Biochemist: The target is preprotein translocase subunit SecB from Micrococcales: MLSEPSADVRELVQGAQLDKVFCRLASVELLDEEREGGESPLLAGLTIGRRKGAPDDQTRDFRITLDLAAHLPSADLRTVFVAQYSAPVDLGDLLTDEIITEYANHVAVMTLLPYIRESLADLGRRVGVDFTLPILQRGQMMFETPDPGTAPPS

The starting minibinder is: SDDEYMRFLIFLDMPGPAGKLFRKVQEEYGNEIYEFWRENEDMPKEEKAKRFEKLLRRLLRKAAKKNGISEKTVERVHDLVMDFVRRQ

Folding the sequences together gives this model.
């Protein structure tokens, strides 16, 4: 189910700008033999990053990278897309791992999925495979922050 | 100077025991996986993948044993995730 974003994430939504979206990698491999079983696993990896700014910079940059692999019966597909953002420097204290991850779940993943869907469809066409990434509702692809209470033994 | 702080999180969408196993690992051991990637950010990529492979196998087996999931499923999930990790 969709949950409400935190106050910190709502503030970041209002102040952050999407500067660009770009693809770092797009690949497709047609398989010699079809996979058995009828399953088509979908794997996705989320990477966040931020840039330490100079003291007089007006903005702080952060990025969300979404790496997505689809294992179809006849083909393996992979894309890596990056959403590059900037926020006003006075919001720089919000750029923690937890807040950026929550921002990705509410905003950046949904921003990137149409680009990924189009790219995967195009890659499939190149090898004669029709594939459309399913339409995902907000919250269906979520990357959870682990519970802080389960810290490893020292 | 530029910093990049990597937080490597994985989502696996797959029906059946493989999907269940991965969700259980994330629920019970997700913090351990997160701390591995954070603590080893500077480790060379090949060595990092080798160490993660062992960690992931151990955690998958622990979750599988608790949840009555077969070793065959453990190896399937391990292979899928490690293939994904190694292609980065």
């Amino acid at each position: 189910m969709l949950s409400e974003p935190s106050a910190d994430v709502r503030e970041l939504v209002q102040g952050a700008q999407l500067d660009k979206v770009f693809c770092r990698l797009a690949s497709v491999e047609l398989l010699d033999e079809e996979r058995e079983g009828g399953e088509s696993p979908l794997l996705a990896g989320l990477t966040i990053g931020r840039r330490k700014g100079a003291p007089d910079d007006q903005t702080r940059d952060f990025r969300i990278t979404l790496d997505l692999a689809a294992h179809l019966p006849s083909a393996d597909l992979r894309t890596v897309f990056v959403a590059q953002y900037s926020a006003p420097v006075d919001l720089g204290d919000l750029l923690t791992d937890e807040i950026i991850t929550e921002y990705a779940n509410h905003v950046a993943v949904m921003t990137l999925l149409p680009y990924i869907r189009e790219s995967l469809a195009d890659l499939g066409r190149r090898v004669g495979v029709d594939f459309t990434l399913p339409i995902l509702q907000r919250g269906q692809m979520m990357f959870e922050t682990p519970d802080p209470g389960t810290a490893p033994p020292s | 100077s530029d910093d990049e702080y990597m937080r490597f999180l994985i989502f696996l969408d797959m029906p059946g025991p493989a999907g269940k196993l991965f969700r259980k690992v994330q629920e019970e051991y997700g913090n351990e996986i997160y701390e591995f990637w954070r603590e080893n950010e500077d480790m060379p990529k090949e060595e990092k993948a080798k160490r993660f492979e062992k960690l992931l196998r151990r955690l998958l087996r622990k979750a599988a044993k608790k949840n009555g999931i077969s070793e065959k499923t453990v190896e399937r999930v391990h292979d899928l995730v490690m293939d994904f990790v190694r292609r980065q």

Structural biologist: All the structures and outcomes here are computed predictions, plausible but unconfirmed by measurement.

Biochemist: What happens when the binder's first strand has leucine 9 changed to phenylalanine?

Structural biologist: The modelled interaction is essentially unchanged, so the starting design remains the incumbent. Leu9 makes a backbone hydrogen bond with target Leu46 and touches Phe143, whereas the ring only grazes Ala44. Binder Phe8 takes over the backbone bond, which may compensate.

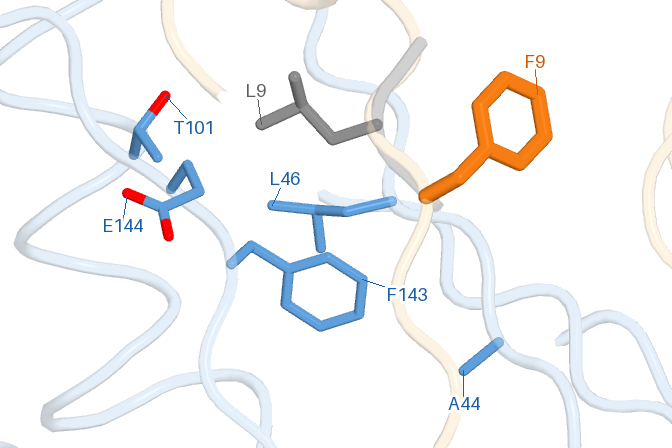
Leucine 9 to phenylalanine near target Ala44, Leu46 and Phe143, with the old side chain gray, the new orange and target residues blue. Throughout, dashed lines are the polar contacts of just the one model drawn; the description keeps to bonds found in a majority of the models.

Biochemist: What about aspartate 3 to tryptophan with arginine 7 to methionine, on that strand?

Structural biologist: The modelled interaction gets stronger, and this candidate becomes the incumbent. Asp3 hardly reaches the target, but tryptophan spreads across its Gly49 to Arg51, Asp61 to Arg63, and Gln84. Met7 gives up arginine's hydrogen bonds to target Asp97 and Thr101 while still touching both. The ring's broad coverage is a plausible cause, though neither edit is tested alone.

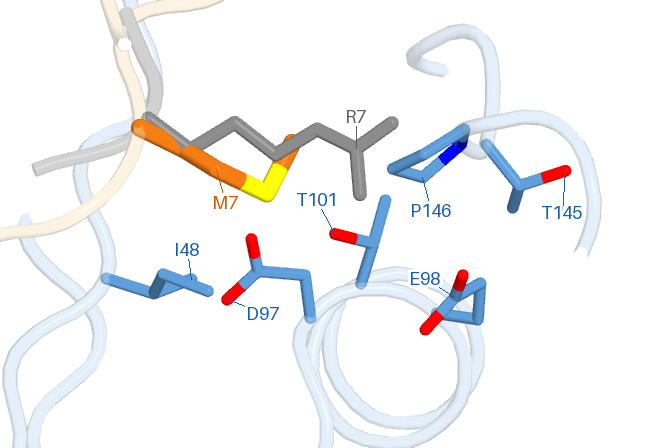
Arginine 7 to methionine among target Ile48, Asp97, Thr101 and Pro146.

Biochemist: Next, methionine 6 to leucine with leucine 9 to glycine?

Structural biologist: This pair makes the modelled interaction stronger and is carried forward. Both positions keep their backbone bonds, to target Ile48 and Leu46 respectively, although glycine loses the side-chain contacts with Leu46 and Phe143. Binder Phe8 adds a backbone bond to Leu46, and Met7 moves from target Asp97 to Thr47. The strand may settle into better pairing, but I cannot credit either edit separately.

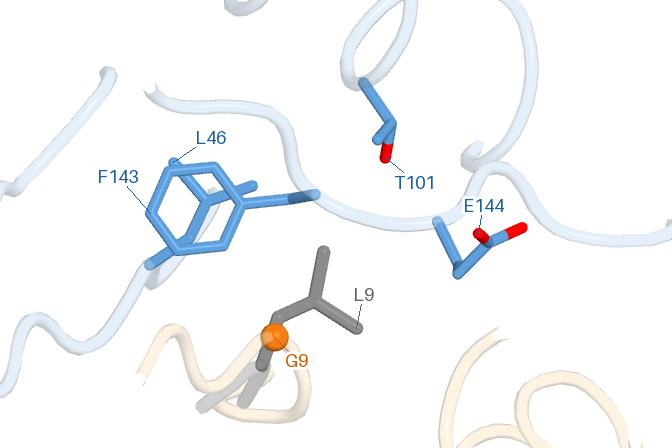
Leucine 9 to glycine near target Leu46 and Phe143.

Biochemist: And methionine 7 to asparagine, with valine 81 to tyrosine in the third helix?

Structural biologist: The modelled interaction gets much weaker, so the incumbent stays. Asn7 still touches target Thr47, and Tyr81 makes no consistent contact where valine just brushed Leu43. Elsewhere, binder Met14 and Pro15 lose target Glu39, and Leu80 loses Pro41. The bulky tyrosine might disturb the binder's fold, but the edited residues' own contacts don't explain the drop.

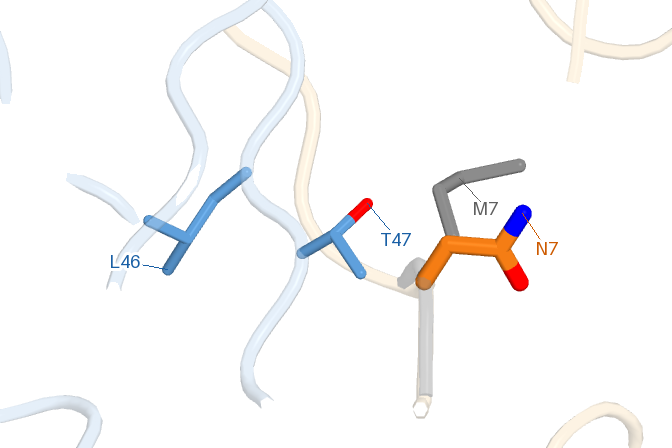
Methionine 7 to asparagine beside target Leu46 and Thr47.

Biochemist: How does phenylalanine 8 to isoleucine fare, in the first strand?

Structural biologist: It gives a stronger modelled interaction and a new incumbent. Isoleucine keeps the backbone bond to target Leu46 and the contacts with Ile48 and Thr101, and it now nestles against Leu46 instead of Pro146. A beta-branched side chain favors strands and probably fits this largely hydrophobic patch better.

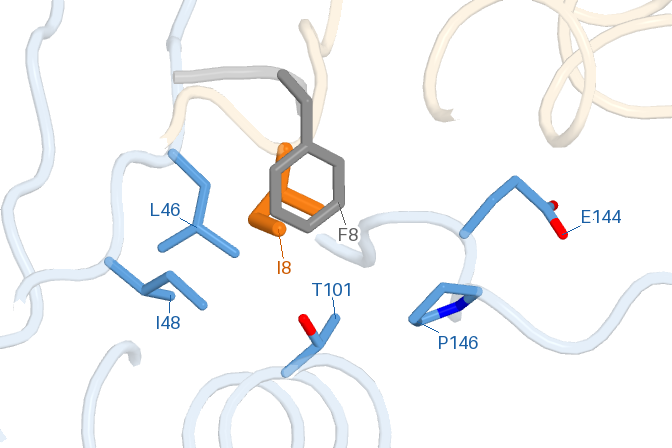
Phenylalanine 8 to isoleucine among target Leu46, Ile48, Thr101 and Pro146.

Biochemist: Further along the strand, aspartate 13 to methionine?

Structural biologist: The modelled interaction holds level, and the edit is dropped. Both residues make a backbone bond with target Leu42. Methionine adds nonpolar contact with Leu42 and Leu136, apparently to little benefit.

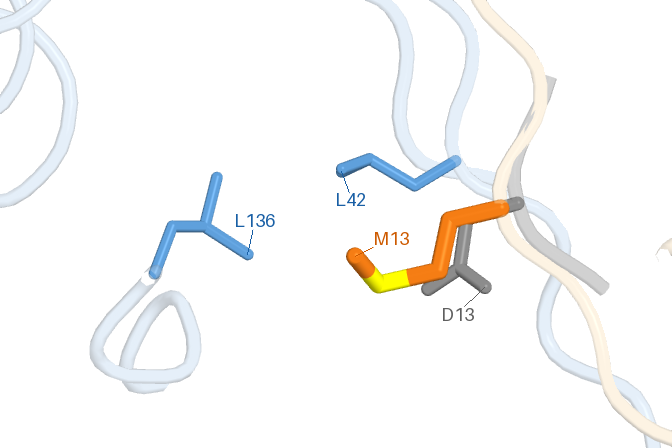
Aspartate 13 to methionine near target Leu42 and Leu136.

Biochemist: What does phenylalanine 11 to isoleucine do?

Structural biologist: It leaves the modelled interaction about the same, and the incumbent stands. The backbone bond to target Ala44 survives. The side chain still meets Met141 and Phe143, exchanging Ala44 and Gln140 for Met142, so an aromatic ring seems optional here.

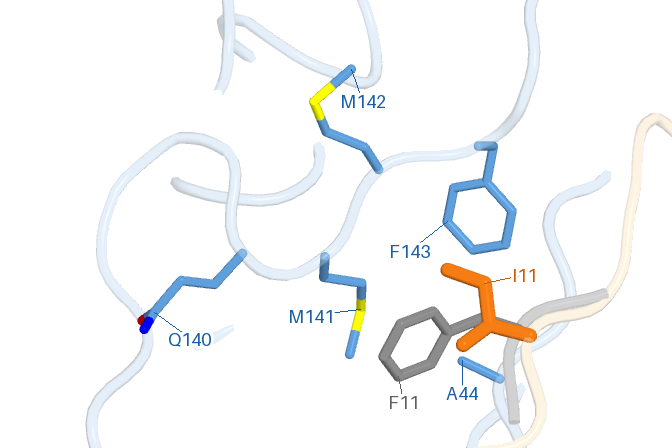
Phenylalanine 11 to isoleucine beside target Ala44 and Gln140 to Phe143.

Biochemist: Take methionine 7 to lysine, with glutamine 88 to tyrosine at the binder's tail.

Structural biologist: There is no real shift in the modelled interaction, so neither is kept. Position 7 only skims the target either way. Unlike the loosely placed glutamine, Tyr88 lies against target Gly45, Leu46 and Asp67 and hydrogen-bonds to the Leu46 backbone. Binder Ile8 loses target Thr101, however, perhaps offsetting that gain.

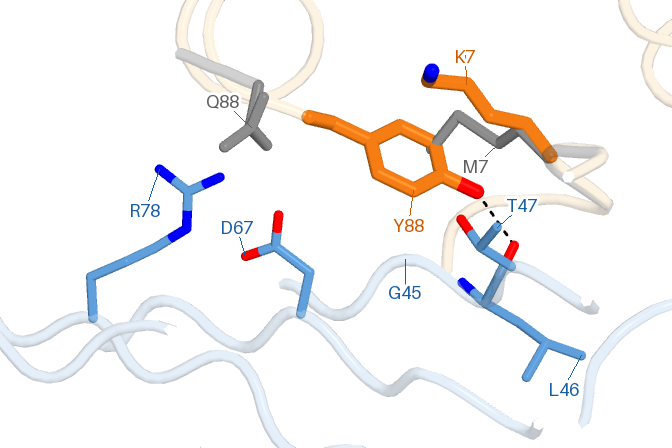
Glutamine 88 to tyrosine and methionine 7 to lysine near target Gly45, Leu46, Thr47 and Asp67.

Biochemist: What of arginine 38 to lysine in the first helix, with arginine 87 to glutamate in the third?

Structural biologist: The modelled interaction stays much as it is, and so does the incumbent. Lysine preserves the salt bridge to target Asp97 without arginine's closeness to the like-charged Arg50. Glu87 loses a backbone hydrogen bond to target Arg78 and forms no salt bridge, despite the complementary charge.

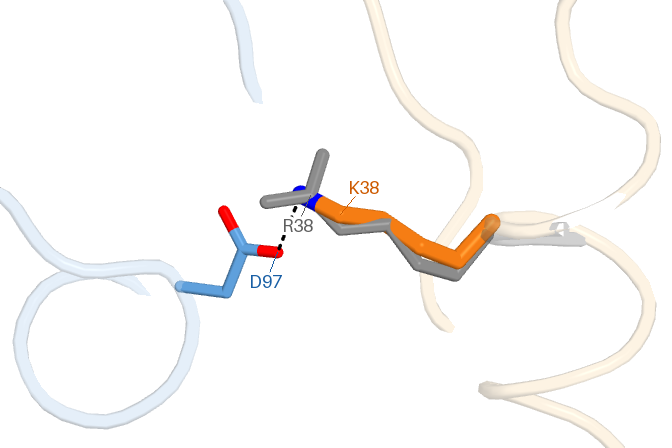
Arginine 38 to lysine beside target Asp97.

Biochemist: Suppose arginine 38 to lysine comes with aspartate 2 to glutamate, near the binder's N-terminus?

Structural biologist: The modelled interaction barely moves, and the pair is set aside. Lys38 again pairs with target Asp97. The longer acid at position 2 switches its salt bridge from target Arg51 to Lys52, which looks like an even trade.

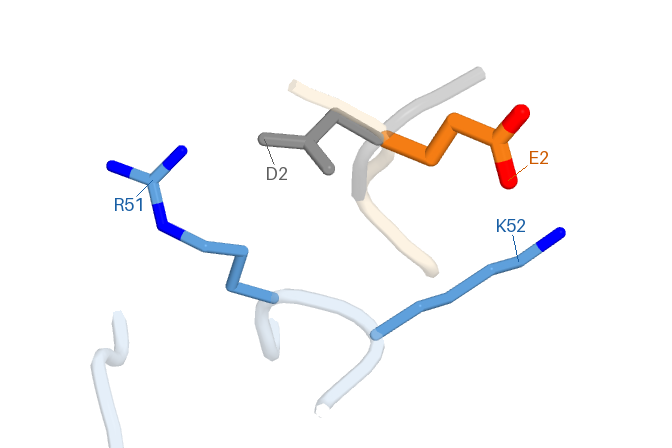
Aspartate 2 to glutamate near target Arg51 and Lys52.

Biochemist: How about leucine 6 to phenylalanine, with phenylalanine 84 to valine in the third helix?

Structural biologist: The modelled interaction becomes far weaker, and both are discarded. Position 6 keeps its backbone bond to target Ile48. Phe84 covers target Leu43, Ala44, Gly45, Asp67 and Ala69, while valine reaches only Leu43. Small target side chains leave room for a ring, so losing it is the likelier cause, though the edits come together.

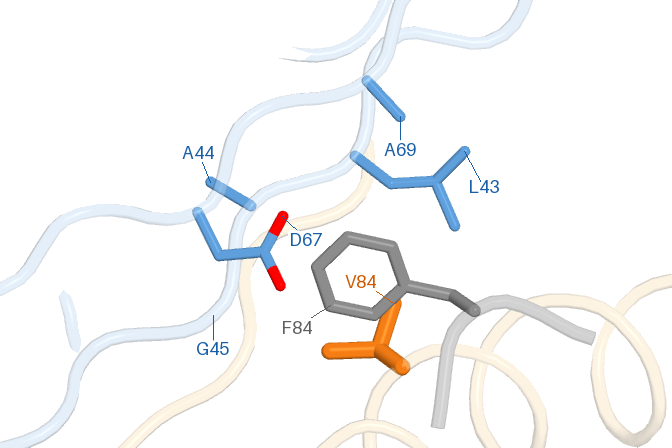
Phenylalanine 84 to valine over target Leu43 to Gly45, Asp67 and Ala69.

Biochemist: And glutamate 4 to aspartate, in the first strand?

Structural biologist: That makes little difference to the modelled interaction and is not retained. The shorter acid keeps both the backbone bond to target Arg50 and the contact with Lys52.

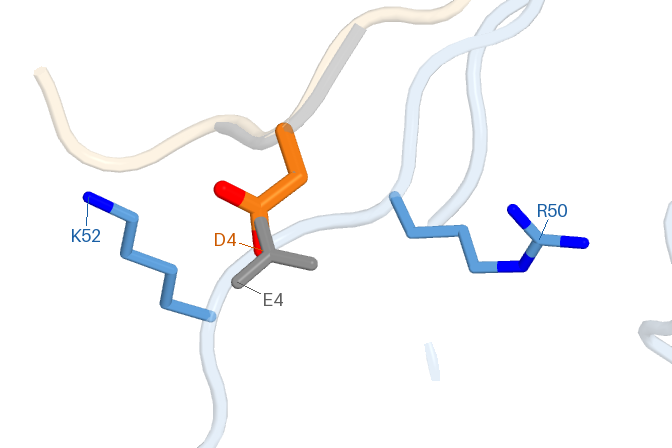
Glutamate 4 to aspartate beside target Arg50 and Lys52.

Biochemist: What follows from tyrosine 34 to leucine in the first helix, with arginine 76 to tryptophan in the third?

Structural biologist: The modelled interaction gets weaker, leaving the incumbent in place. Leucine touches target Glu144 and Pro146 but cannot make tyrosine's hydrogen bond to Asp97. Tryptophan rests against target Glu39 without arginine's salt bridge. Each edit removes a polar partner from a target acid, and either could be responsible.

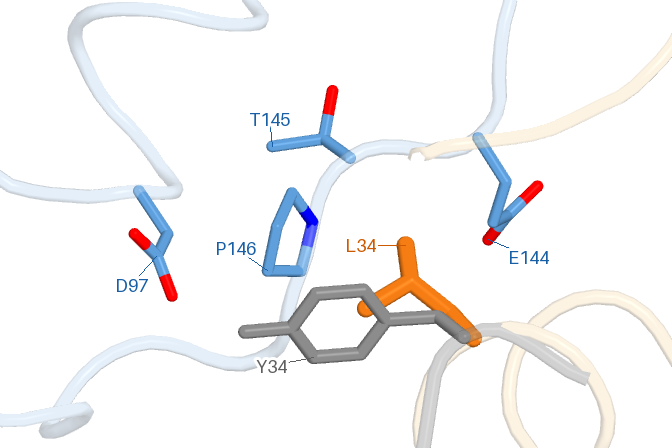
Tyrosine 34 to leucine near target Asp97, Glu144 and Pro146.

Biochemist: Back in the strand, phenylalanine 11 to leucine?

Structural biologist: The modelled interaction is comparable, so phenylalanine stays. Leucine loses side-chain contact with target Ala44 and Gln140 but keeps the backbone bond and still meets Met141 and Phe143. As with isoleucine, that hydrophobic contact seems sufficient.

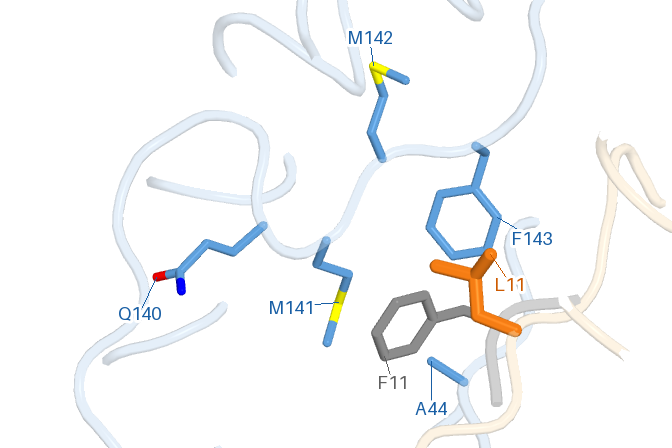
Phenylalanine 11 to leucine near target Ala44, Met141 and Phe143.

Biochemist: What about leucine 80 to asparagine, in the third helix?

Structural biologist: No appreciable change appears in the modelled interaction, and the incumbent holds. Both side chains touch target Pro41, suggesting that this contact needn't be hydrophobic.

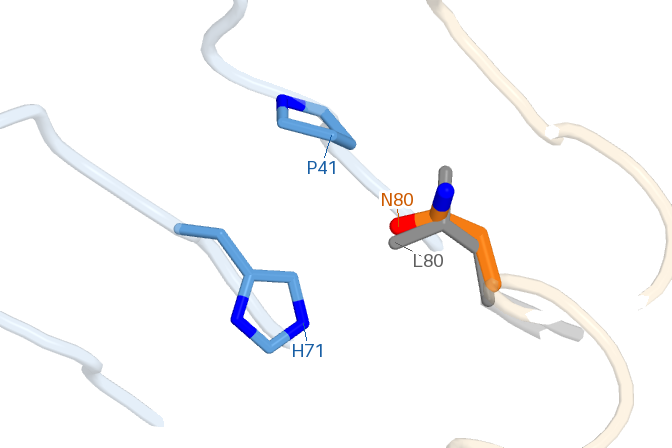
Leucine 80 to asparagine near target Pro41 and His71.

Biochemist: And aspartate 2 to tryptophan with phenylalanine 84 to valine?

Structural biologist: This candidate's modelled interaction is much weaker, so it is dropped. Trp2 touches target Lys52 and Gly53 but forfeits the Arg51 salt bridge, and Val84 again reaches only Leu43. Both candidates with that valine fall sharply, which implicates it without isolating it.

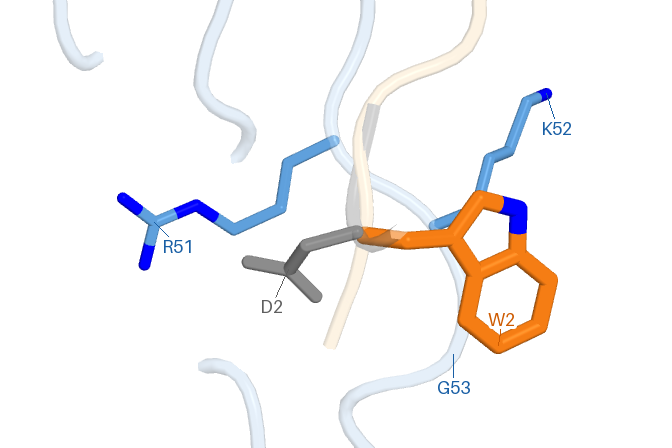
Aspartate 2 to tryptophan near target Arg51, Lys52 and Gly53.

Biochemist: How does tryptophan 3 to tyrosine do alongside arginine 38 to lysine?

Structural biologist: The modelled interaction is about level, and neither edit is adopted. Tyrosine covers the same target surface except Gln84, and Lys38 maintains the Asp97 salt bridge. Either aromatic seems adequate at position 3.

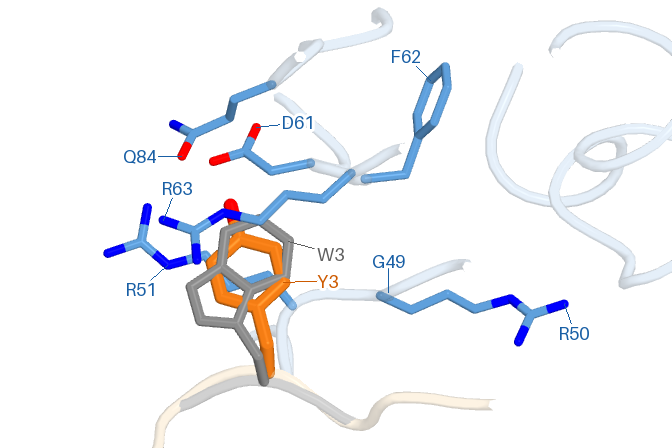
Tryptophan 3 to tyrosine against target Gly49 to Arg51, Asp61 to Arg63, and Gln84.

Biochemist: Which design comes out best overall?

Structural biologist: The incumbent, whose modelled interaction is far stronger than the starting design's, with a confidently predicted interface. It carries aspartate 3 to tryptophan, methionine 6 to leucine, arginine 7 to methionine, phenylalanine 8 to isoleucine and leucine 9 to glycine: SDWEYLMIGIFLDMPGPAGKLFRKVQEEYGNEIYEFWRENEDMPKEEKAKRFEKLLRRLLRKAAKKNGISEKTVERVHDLVMDFVRRQ

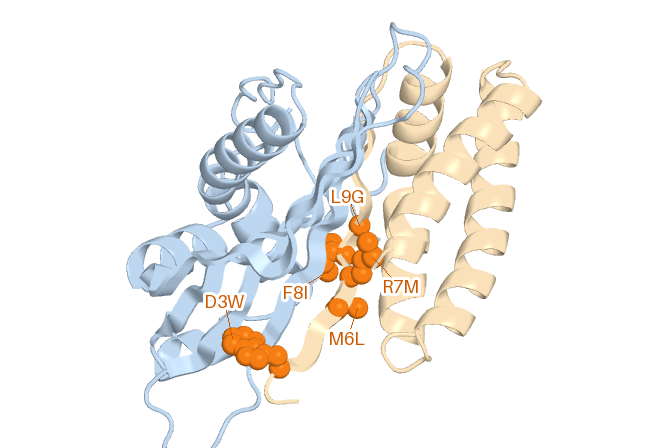
The final complex, with the target pale blue, the binder pale orange and side chains that differ from the start as orange spheres.

Biochemist: So what does this target want from a binder?

Structural biologist: The predictions favor a strand that pairs, backbone to backbone, along target Leu42 to Lys52. On the binder, they favor a broad aromatic at position 3, isoleucine at 8 against target Leu46 and Ile48, and a hydrophobic residue at 11 against Met141 and Phe143. Position 9 can do without a side chain, and 4, 13 and 80 tolerate the substitutions tried.

In the helices, they favor keeping the Phe84 ring, Tyr34 and a positive residue at 38 facing target Asp97, and Arg76 facing Glu39. On evidence from paired edits, avoid shrinking Phe84, removing the polar groups at 34 and 76 together, or combining Asn7 with Tyr81. Extra contacts alone, as with Met13, need not raise predicted affinity.